# Worked Variants on a Split Barrel Target: a Three-Helix Minibinder

The target is a general stress protein FMN-binding split barrel domain-containing protein from Bacteroidota.

Target sequence: MFKNVFMKNVIQDKQATISILKALMTDIKNGILCTSTGKNDFPNVQTVHTKEMDRNGNLFFIFSSEIRPYQNLQTNEEIRLIYTIPHKSEFLLVTGTAETSNNISSIEKYWSVYNAKDFAKGKRDPTIRVLKIAVEYSKVFKSASTGMVDYLKLLGRIIANTHE

Starting binder sequence: SEEIKRLKKELDQTYLAIGAFFIPFLVRIADERGLDIEIEKNVKKILKEFKETKTYKTLKKRSDELEKELKEAESQ

Predicted complex (target, then binder):
């Protein structure tokens, strides 16, 4: 049952991870942010839109201070971030640490139409936060399916409905 | 119906959370123990441990509740 899910993975150090992300950012900006209040699980997930990666490999996002991932980051800065690698049918699982900010200049820099649906009061909504992720390392996973979100939903359904 | 669509969306989100949580758990445990995840026996053992976590149990309970609600809504 899980053979199609778990192909060989390769550990990528920080610099290799940055190189992979630079290539991905031309095509794929949407990822899944995973957060937790503990070290061993990351149960809170959020689809996120990557705004930028700087020269040091920091990733920038906009999200709300009212959602569970933001609240988790106030007590645990460790994150996981999942991206699709489209031409290889692969996923990138990124490990990193997060900082959050309500700096107005940063919000204005990264605000876009992608964020309007999440913030009824527009770009001056007081719940807007900038998320900065410092990348540490990653792992590449091969998959039989091409859709990252659909793949993870299928995996979760299989796990929940598998008897041992 | 709009209730059925809502329930399906919530169920999909719950399954997404289970899948997105399991992958980092699997990688971390396999790395800590030097286990090859291409070996199905290793993955099954780690999956058994994953199912003992409080986080998984909470998500599983939620998916069971949503499946029950969806079945009831679809029978009307």
């Amino acid at each position: 049952m899980f053979k199609n899910v778990f192909m060989k993975n390769v550990i990528q150090d920080k610099q290799a991870t940055i190189s992979i992300l630079k290539a991905l950012m031309t095509d794929i900006k949407n990822g899944i942010l995973c957060t937790s209040t503990g070290k061993n699980d990351f149960p809170n997930v959020q689809t996120v839109h990557t705004k930028e990666m700087d020269r040091n490999g920091n990733l920038f996002f906009i999200f709300s201070s009212e959602i569970r991932p933001y609240q988790n980051l106030q007590t645990n800065e460790e994150i996981r971030l999942i991206y699709t690698i489209p031409h290889k049918s692969e996923f990138l699982l990124v490990t990193g640490t997060a900082e959050t900010s309500n700096n107005i200049s940063s919000i204005e820099k990264y605000w876009s139409v992608y964020n309007a649906k999440d913030f009824a009061k527009g770009k001056r909504d007081p719940t807007i936060r900038v998320l900065k992720i410092a990348v540490e390392y990653s792992k590449v996973f091969k998959s039989a399916s091409t859709g990252m979100v659909d793949y993870l939903k299928l995996l979760g359904r299989i796990i929940a409905n598998t008897h041992e | 119906s709009e209730e059925i669509k809502r329930l399906k969306k919530e169920l999909d989100q719950t399954y997404l959370a289970i899948g997105a949580f399991f992958i980092p758990f699997l990688v971390r445990i396999a790395d800590e123990r030097g286990l090859d995840i291409e070996i199905e026996k290793n993955v099954k053992k780690i999956l058994k441990e994953f199912k003992e976590t409080k986080t998984y149990k909470t998500l599983k309970k939620r998916s069971d509740e949503l499946e029950k609600e969806l079945k009831e809504a679809e029978s009307q």

Every structure and every outcome below is computed, not measured, so experiments could tell a different story.

## The far end of helix 3

Binder residue E74 sits near the end of helix 3 and has no steady contact with the target. What does the charge reversal E74K do?

Prediction: computed binding stays about level, and the starting design remains the incumbent. K74 finds no steady target contact either. The likely reason is distance: with no target residue within reach, the sign of the charge has little to act on.

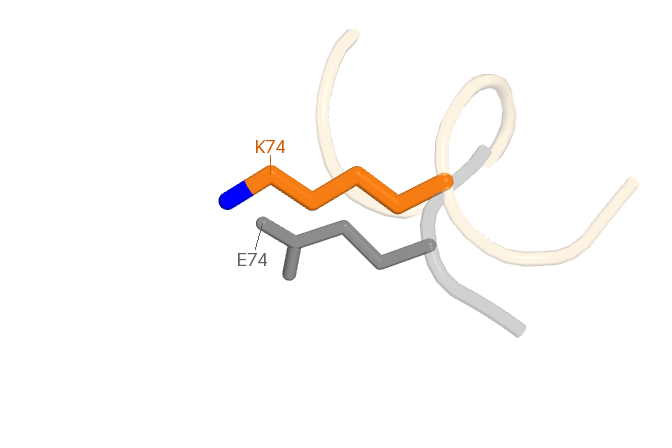
Close-up of E74K, with the old side chain gray and the new one orange; no target residue, which would be blue, is close enough to be drawn. Dashes in these pictures mark polar contacts in a single prediction; the description keeps to bonds found in a majority of the models.

## The middle of helix 1

Binder residue P24, on helix 1, rests against target residues R80 and L93. How does P24S, which puts a small polar side chain there, compare with the incumbent?

Prediction: the calculation sees almost no difference, and the edit is not carried forward. S24 hydrogen-bonds to target R80 and still packs against it, but contact with L93 is gone. Elsewhere, binder Y15 gains a hydrogen bond to target N161 while L16 loses V149. A polar gain may be roughly offsetting a nonpolar loss.

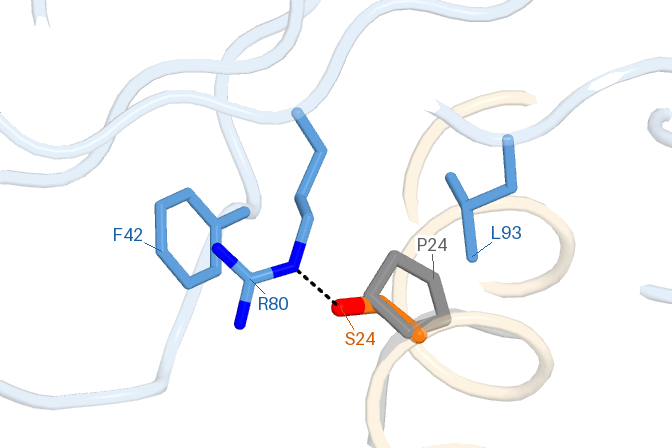
Close-up of P24S, with target residues F42, R80 and L93.

Now take two edits together, F21Y+L47M. Binder F21, on helix 1, lies against target P43; binder L47, on helix 2, lies against target F2 and I159. Does the pair help or hurt?

Prediction: this variant is predicted to weaken binding, and the incumbent stays. Neither new side chain is placed reliably enough for its contacts to be read. Tyrosine adds a polar group to the ring and methionine is more flexible than leucine, so either could suit a nonpolar contact less well, but the pair cannot be separated.

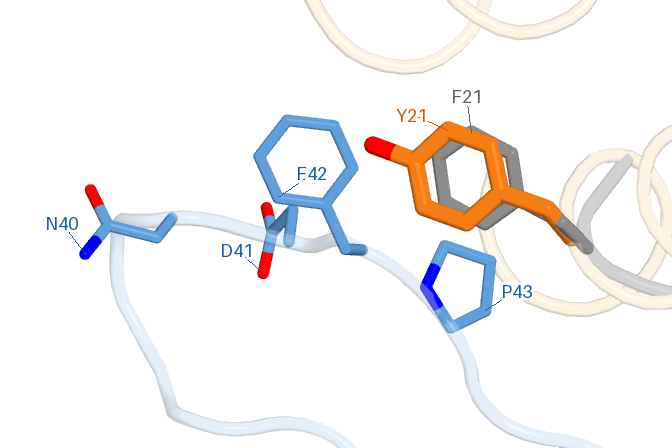
Close-up of F21Y, with target residues N40, D41, F42 and P43.

Position 24 returns, this time in P24I+D31S. P24 still touches target R80 and L93, and binder D31, further along helix 1, forms a salt bridge with target K139. What is the effect of a larger nonpolar side chain at one site and the loss of a charge at the other?

Prediction: computed binding goes up, and both edits are carried forward. I24 reaches target C34, F42, R80 and L93, while S31 keeps a hydrogen bond to K139 in place of the salt bridge. Binder T55 also picks up target D41, though F21 loses P43 and V27 loses F141. The broader nonpolar contact at position 24 plausibly contributes, but the edits arrive together and neither can claim the gain.

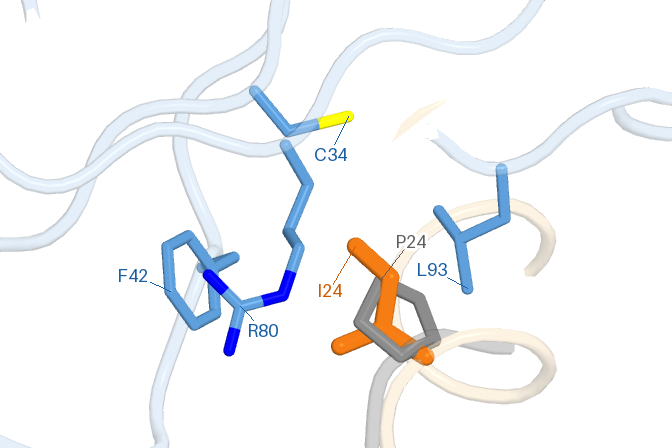
Close-up of P24I, with target residues C34, F42, R80 and L93.

In the new incumbent, binder F21 packs against target D41 and F42, and binder R28 against target N40. What follows from F21L+R28F, which removes one aromatic ring and adds another?

Prediction: the calculation disfavors this variant, and it is set aside. L21 keeps F42 but not D41, while F28 meets target C34, T35, S36, P43 and R80. The whole pose shifts: D12 loses its salt bridge with target K153, and L16 and A17 both leave V45. The new ring's contacts may come at the expense of older ones, though the two edits are not tested apart.

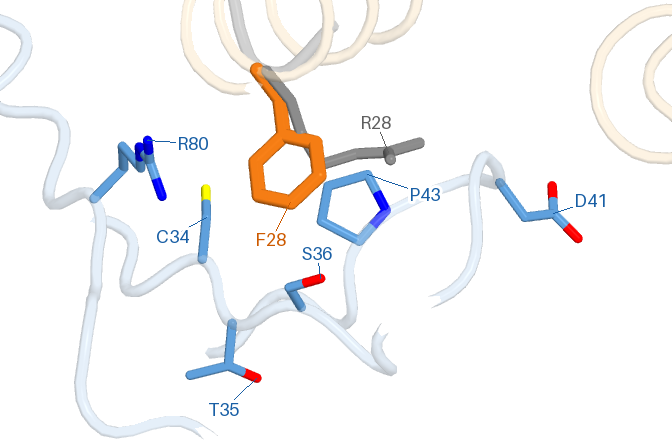
Close-up of R28F, with the old binder laid onto the new pose and target residues C34, T35, S36, D41, P43 and R80.

Two neighboring aromatics change in F21T+F22V. Binder F21 touches target D41 and F42; binder F22 touches target F2, L155 and I159. How well do smaller side chains serve here?

Prediction: computed binding goes down, so the incumbent holds. T21 now rests against P43 alone, and V22 keeps L155 and I159 but loses F2. The S31 hydrogen bond to K139 also disappears. Less nonpolar surface is a reasonable explanation for the pair as a whole.

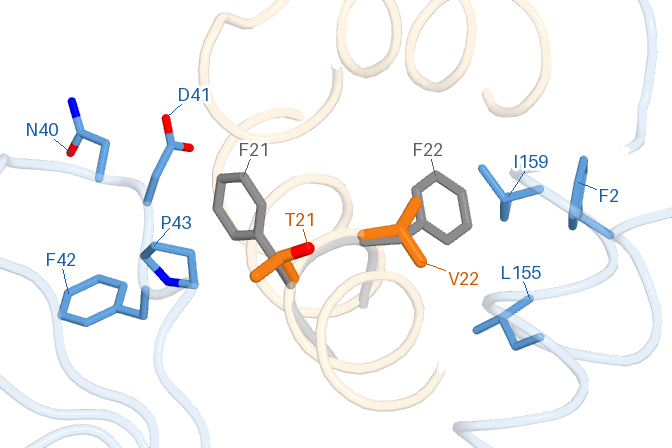
Close-up of F21T and F22V, with target residues F2, N40, D41, F42, P43, L155 and I159.

## The loop between helices 1 and 2

Binder I37 lies in the loop, against target F6 and M7. Does the aromatic edit I37F improve on it?

Prediction: this edit is predicted to strengthen binding, and it joins the incumbent. Yet F37 only brushes M7, and binder I24 loses L93; the one gain is binder E40 packing against target K3. These contacts do not explain the improvement.

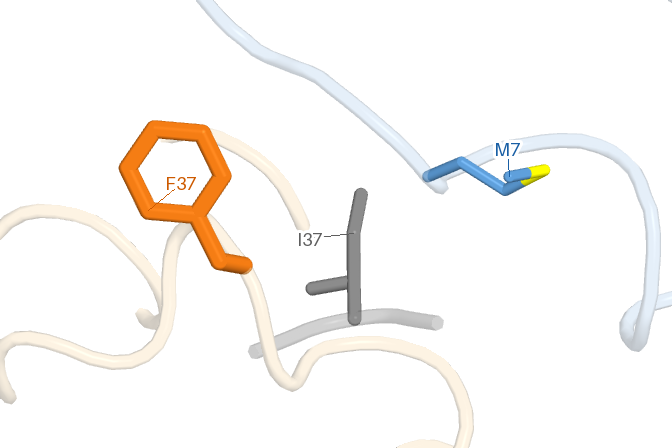
Close-up of I37F, with the old binder laid onto the new pose and target residue M7.

Three edits come next, I39K+E52Q+S75A. Binder I39, in the same loop, packs against target F6, while E52 on helix 2 and S75 on helix 3 have no steady target contact. What does the set do?

Prediction: the calculation favors it, and all three edits are carried forward. None of the new side chains makes a steady contact with the target, and the one at position 39 has given up F6. The cause does not show in the contacts, and the credit cannot be divided among the three.

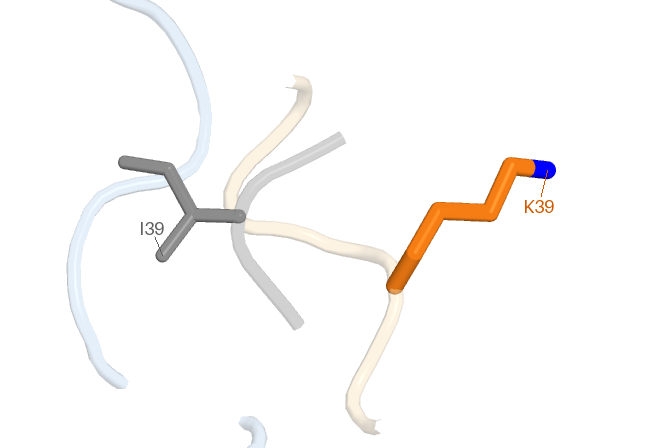
Close-up of I39K, with the old binder laid onto the new pose; no target residue is close enough to be drawn.

## The packed core and its rim

Binder L16, on helix 1, sits among target V45, V149, L152 and K153. Can that site take the larger ring of L16F?

Prediction: computed binding goes down sharply, and leucine stays. F16 gains I32 but loses V45, and its neighbors rearrange: F22 loses L155 and I24 loses F42. A bulky, rigid ring probably fits this site less well than leucine does.

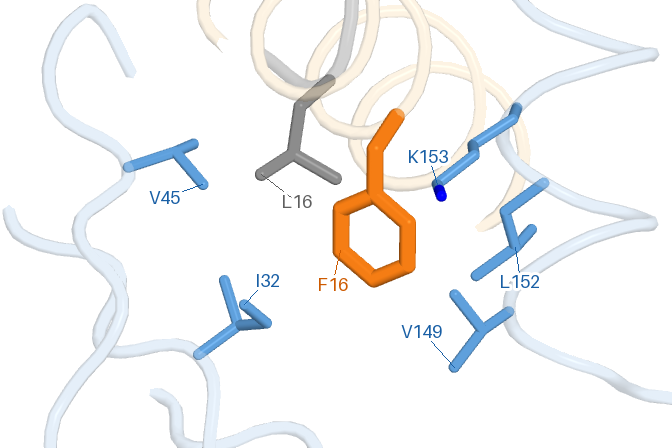
Close-up of L16F, with target residues I32, V45, V149, L152 and K153.

What of D36M+T55H? Binder D36, in the loop, has no steady target contact. Binder T55, on helix 3, hydrogen-bonds to target D41 and packs against D41 and P43.

Prediction: the variant is strongly disfavored by the calculation, and the incumbent is unchanged. M36 only grazes target M7 and N9. H55 hydrogen-bonds to target S36 instead of D41, though it still packs against D41 and P43. Losing the small polar threonine's bond to an acidic partner may matter, but the two edits are not separated.

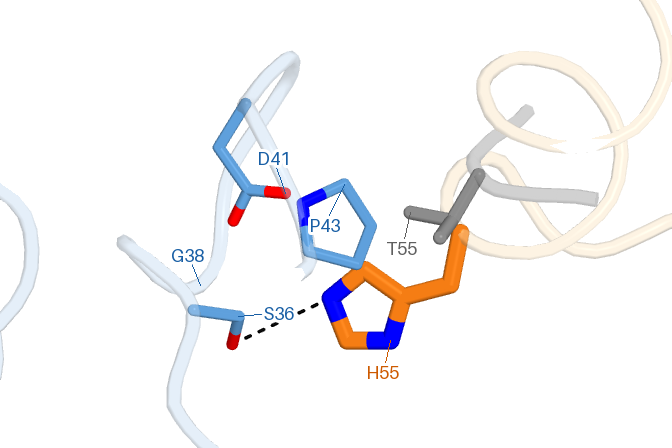
Close-up of T55H, with target residues S36, G38, D41 and P43.

Binder I23, on helix 1, packs against target F141 and L155. How much does trimming it to valine, I23V, matter?

Prediction: a great deal, since this edit is predicted to weaken binding by a large margin, and it is dropped. V23 keeps F141 but no longer reaches L155. The shorter side chain probably leaves nonpolar contact unmade.

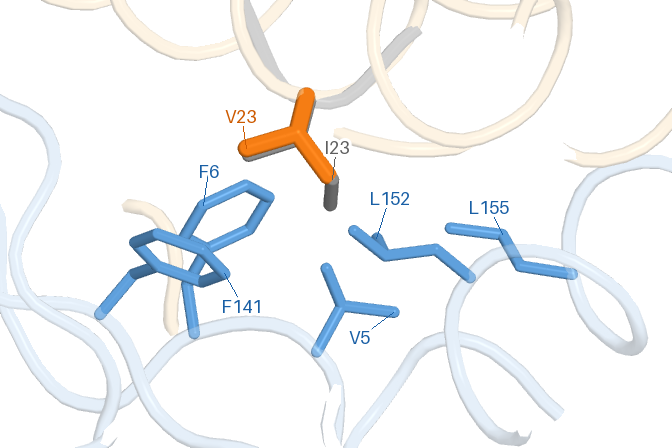
Close-up of I23V, with target residues V5, F6, F141, L152 and L155.

The same trim can be made next door with I24V. Binder I24 touches target C34, F42, R80 and L93. Is this site more forgiving?

Prediction: no; computed binding again falls far, and I24 is kept. V24 holds F42 and R80 but loses C34 and L93, and binder A17 comes away from V45. As at position 23, reduced nonpolar reach is the likely reason.

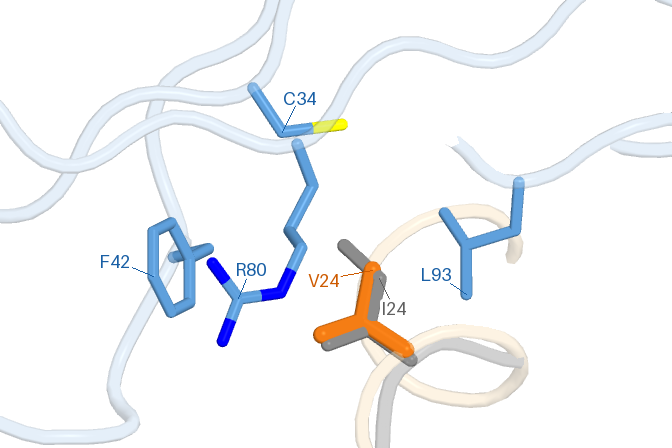
Close-up of I24V, with target residues C34, F42, R80 and L93.

Binder R62, on helix 3, has no steady target contact. Does it matter if R62K swaps one positive side chain for another?

Prediction: it does, as the calculation disfavors the edit and arginine remains. K62 makes no steady target contact either, so the interface offers no explanation.

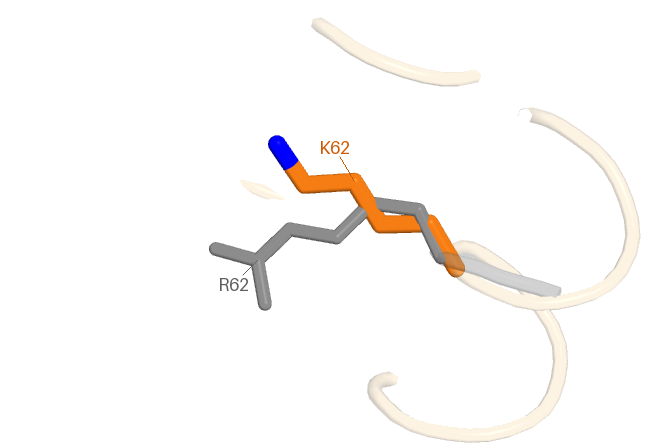
Close-up of R62K, with no target residue close enough to be drawn.

Binder F22 packs against target L155 and I159. Would the larger aromatic of F22W do better?

Prediction: computed binding goes down, and the incumbent keeps F22. W22 touches the same two residues, so the contact list alone does not account for the drop. Tryptophan's extra bulk may be harder to accommodate.

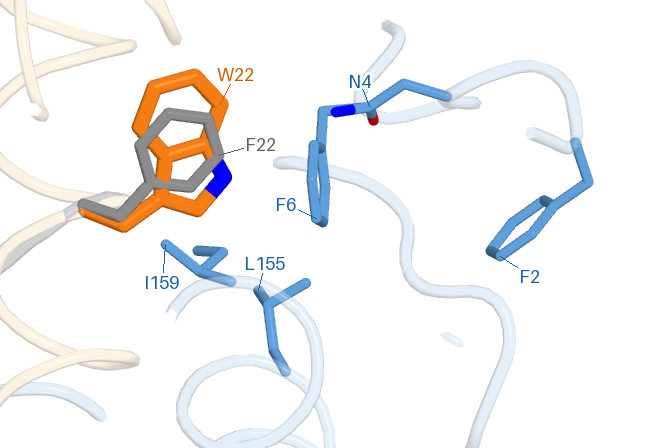
Close-up of F22W, with target residues F2, N4, F6, L155 and I159.

In Y15N+R28F, binder Y15 starts with contacts to target K153, G156, R157 and A160 plus a hydrogen bond to N161, and R28 starts against target N40. What does the pair do?

Prediction: it is predicted to weaken binding severely, and neither edit is kept. N15 loses A160 and the bond to N161. F28 packs against S36, P43 and R80, the pose shifts, and L16 and A17 both lose V45. Replacing an aromatic ring with a small polar group likely costs contact, but the share due to each edit is unknown.

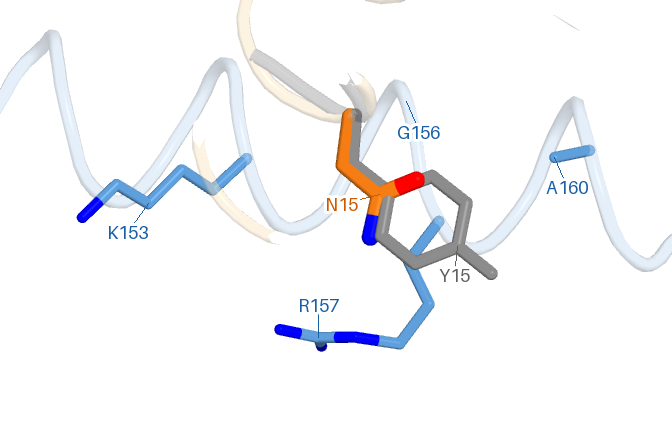
Close-up of Y15N, with the old binder laid onto the new pose and target residues K153, G156, R157 and A160.

## Helix 2 beside I159

Binder F50, on helix 2, packs against target I159. What does F50Y do, keeping the ring but adding a hydroxyl?

Prediction: computed binding goes up, and the edit is carried forward. Y50 still packs against I159. Binder F21 moves from D41 and F42 to C34 and P43, V27 gains F141, and I24 loses F42. Tyrosine may serve here because it keeps the aromatic contact while tolerating more polar surroundings, though the contacts do not settle it.

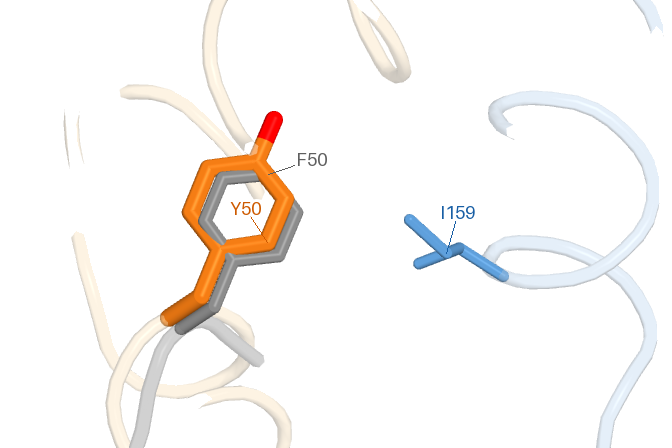
Close-up of F50Y, with target residue I159.

## The finished interface

The overall best is this incumbent, which carries P24I, D31S, I37F, I39K, E52Q, S75A and F50Y. Its computed binding is far above that of the starting design.

Final binder sequence: SEEIKRLKKELDQTYLAIGAFFIIFLVRIASERGLDFEKEKNVKKILKEYKQTKTYKTLKKRSDELEKELKEAEAQ

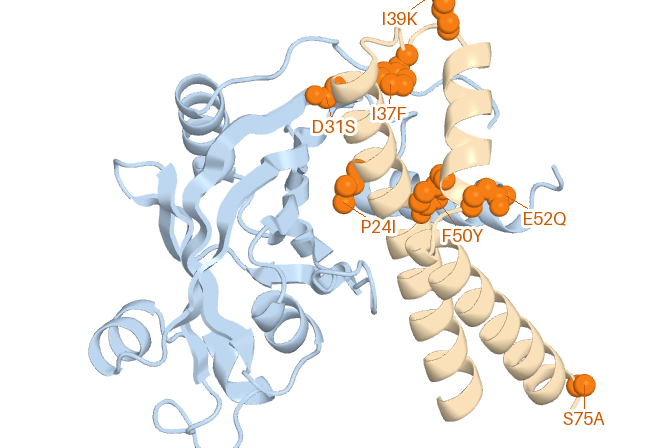
The whole final complex, with the target pale blue, the binder pale orange, and the side chains that differ from the start shown as orange spheres.

## What this target wants from a binder

The predictions favor a nonpolar stripe along helix 1, closely matched in size. Leucine at 16 and isoleucine at 23 and 24 face target residues such as V45, L152, L155, F141, C34 and L93. Phenylalanine at 16, or valine at 23 or 24, costs a great deal. At 24, proline and serine score alike in the starting design, and isoleucine's gain there came together with D31S.

Phenylalanine looks best at 22: tryptophan alone is worse, and valine is worse in a paired variant. Phenylalanine also seems right at 21, where tyrosine, leucine and threonine all lose, though always beside another edit. The same caution covers keeping Y15, L47 and T55, and avoiding phenylalanine at 28.

Around this stripe, polar groups hold the rim. In the final model D12 pairs with target K153 and K54 with target D41, while the side chains of K51 and K60 hydrogen-bond to the target backbone around I159 to T162. No variant tests these four, so their value is inferred from the model alone.

Aromatics at 37 and 50 are favored, tyrosine over phenylalanine at 50. Finally, a residue without target contact is not automatically free to change: E74K is neutral, but R62K is disfavored.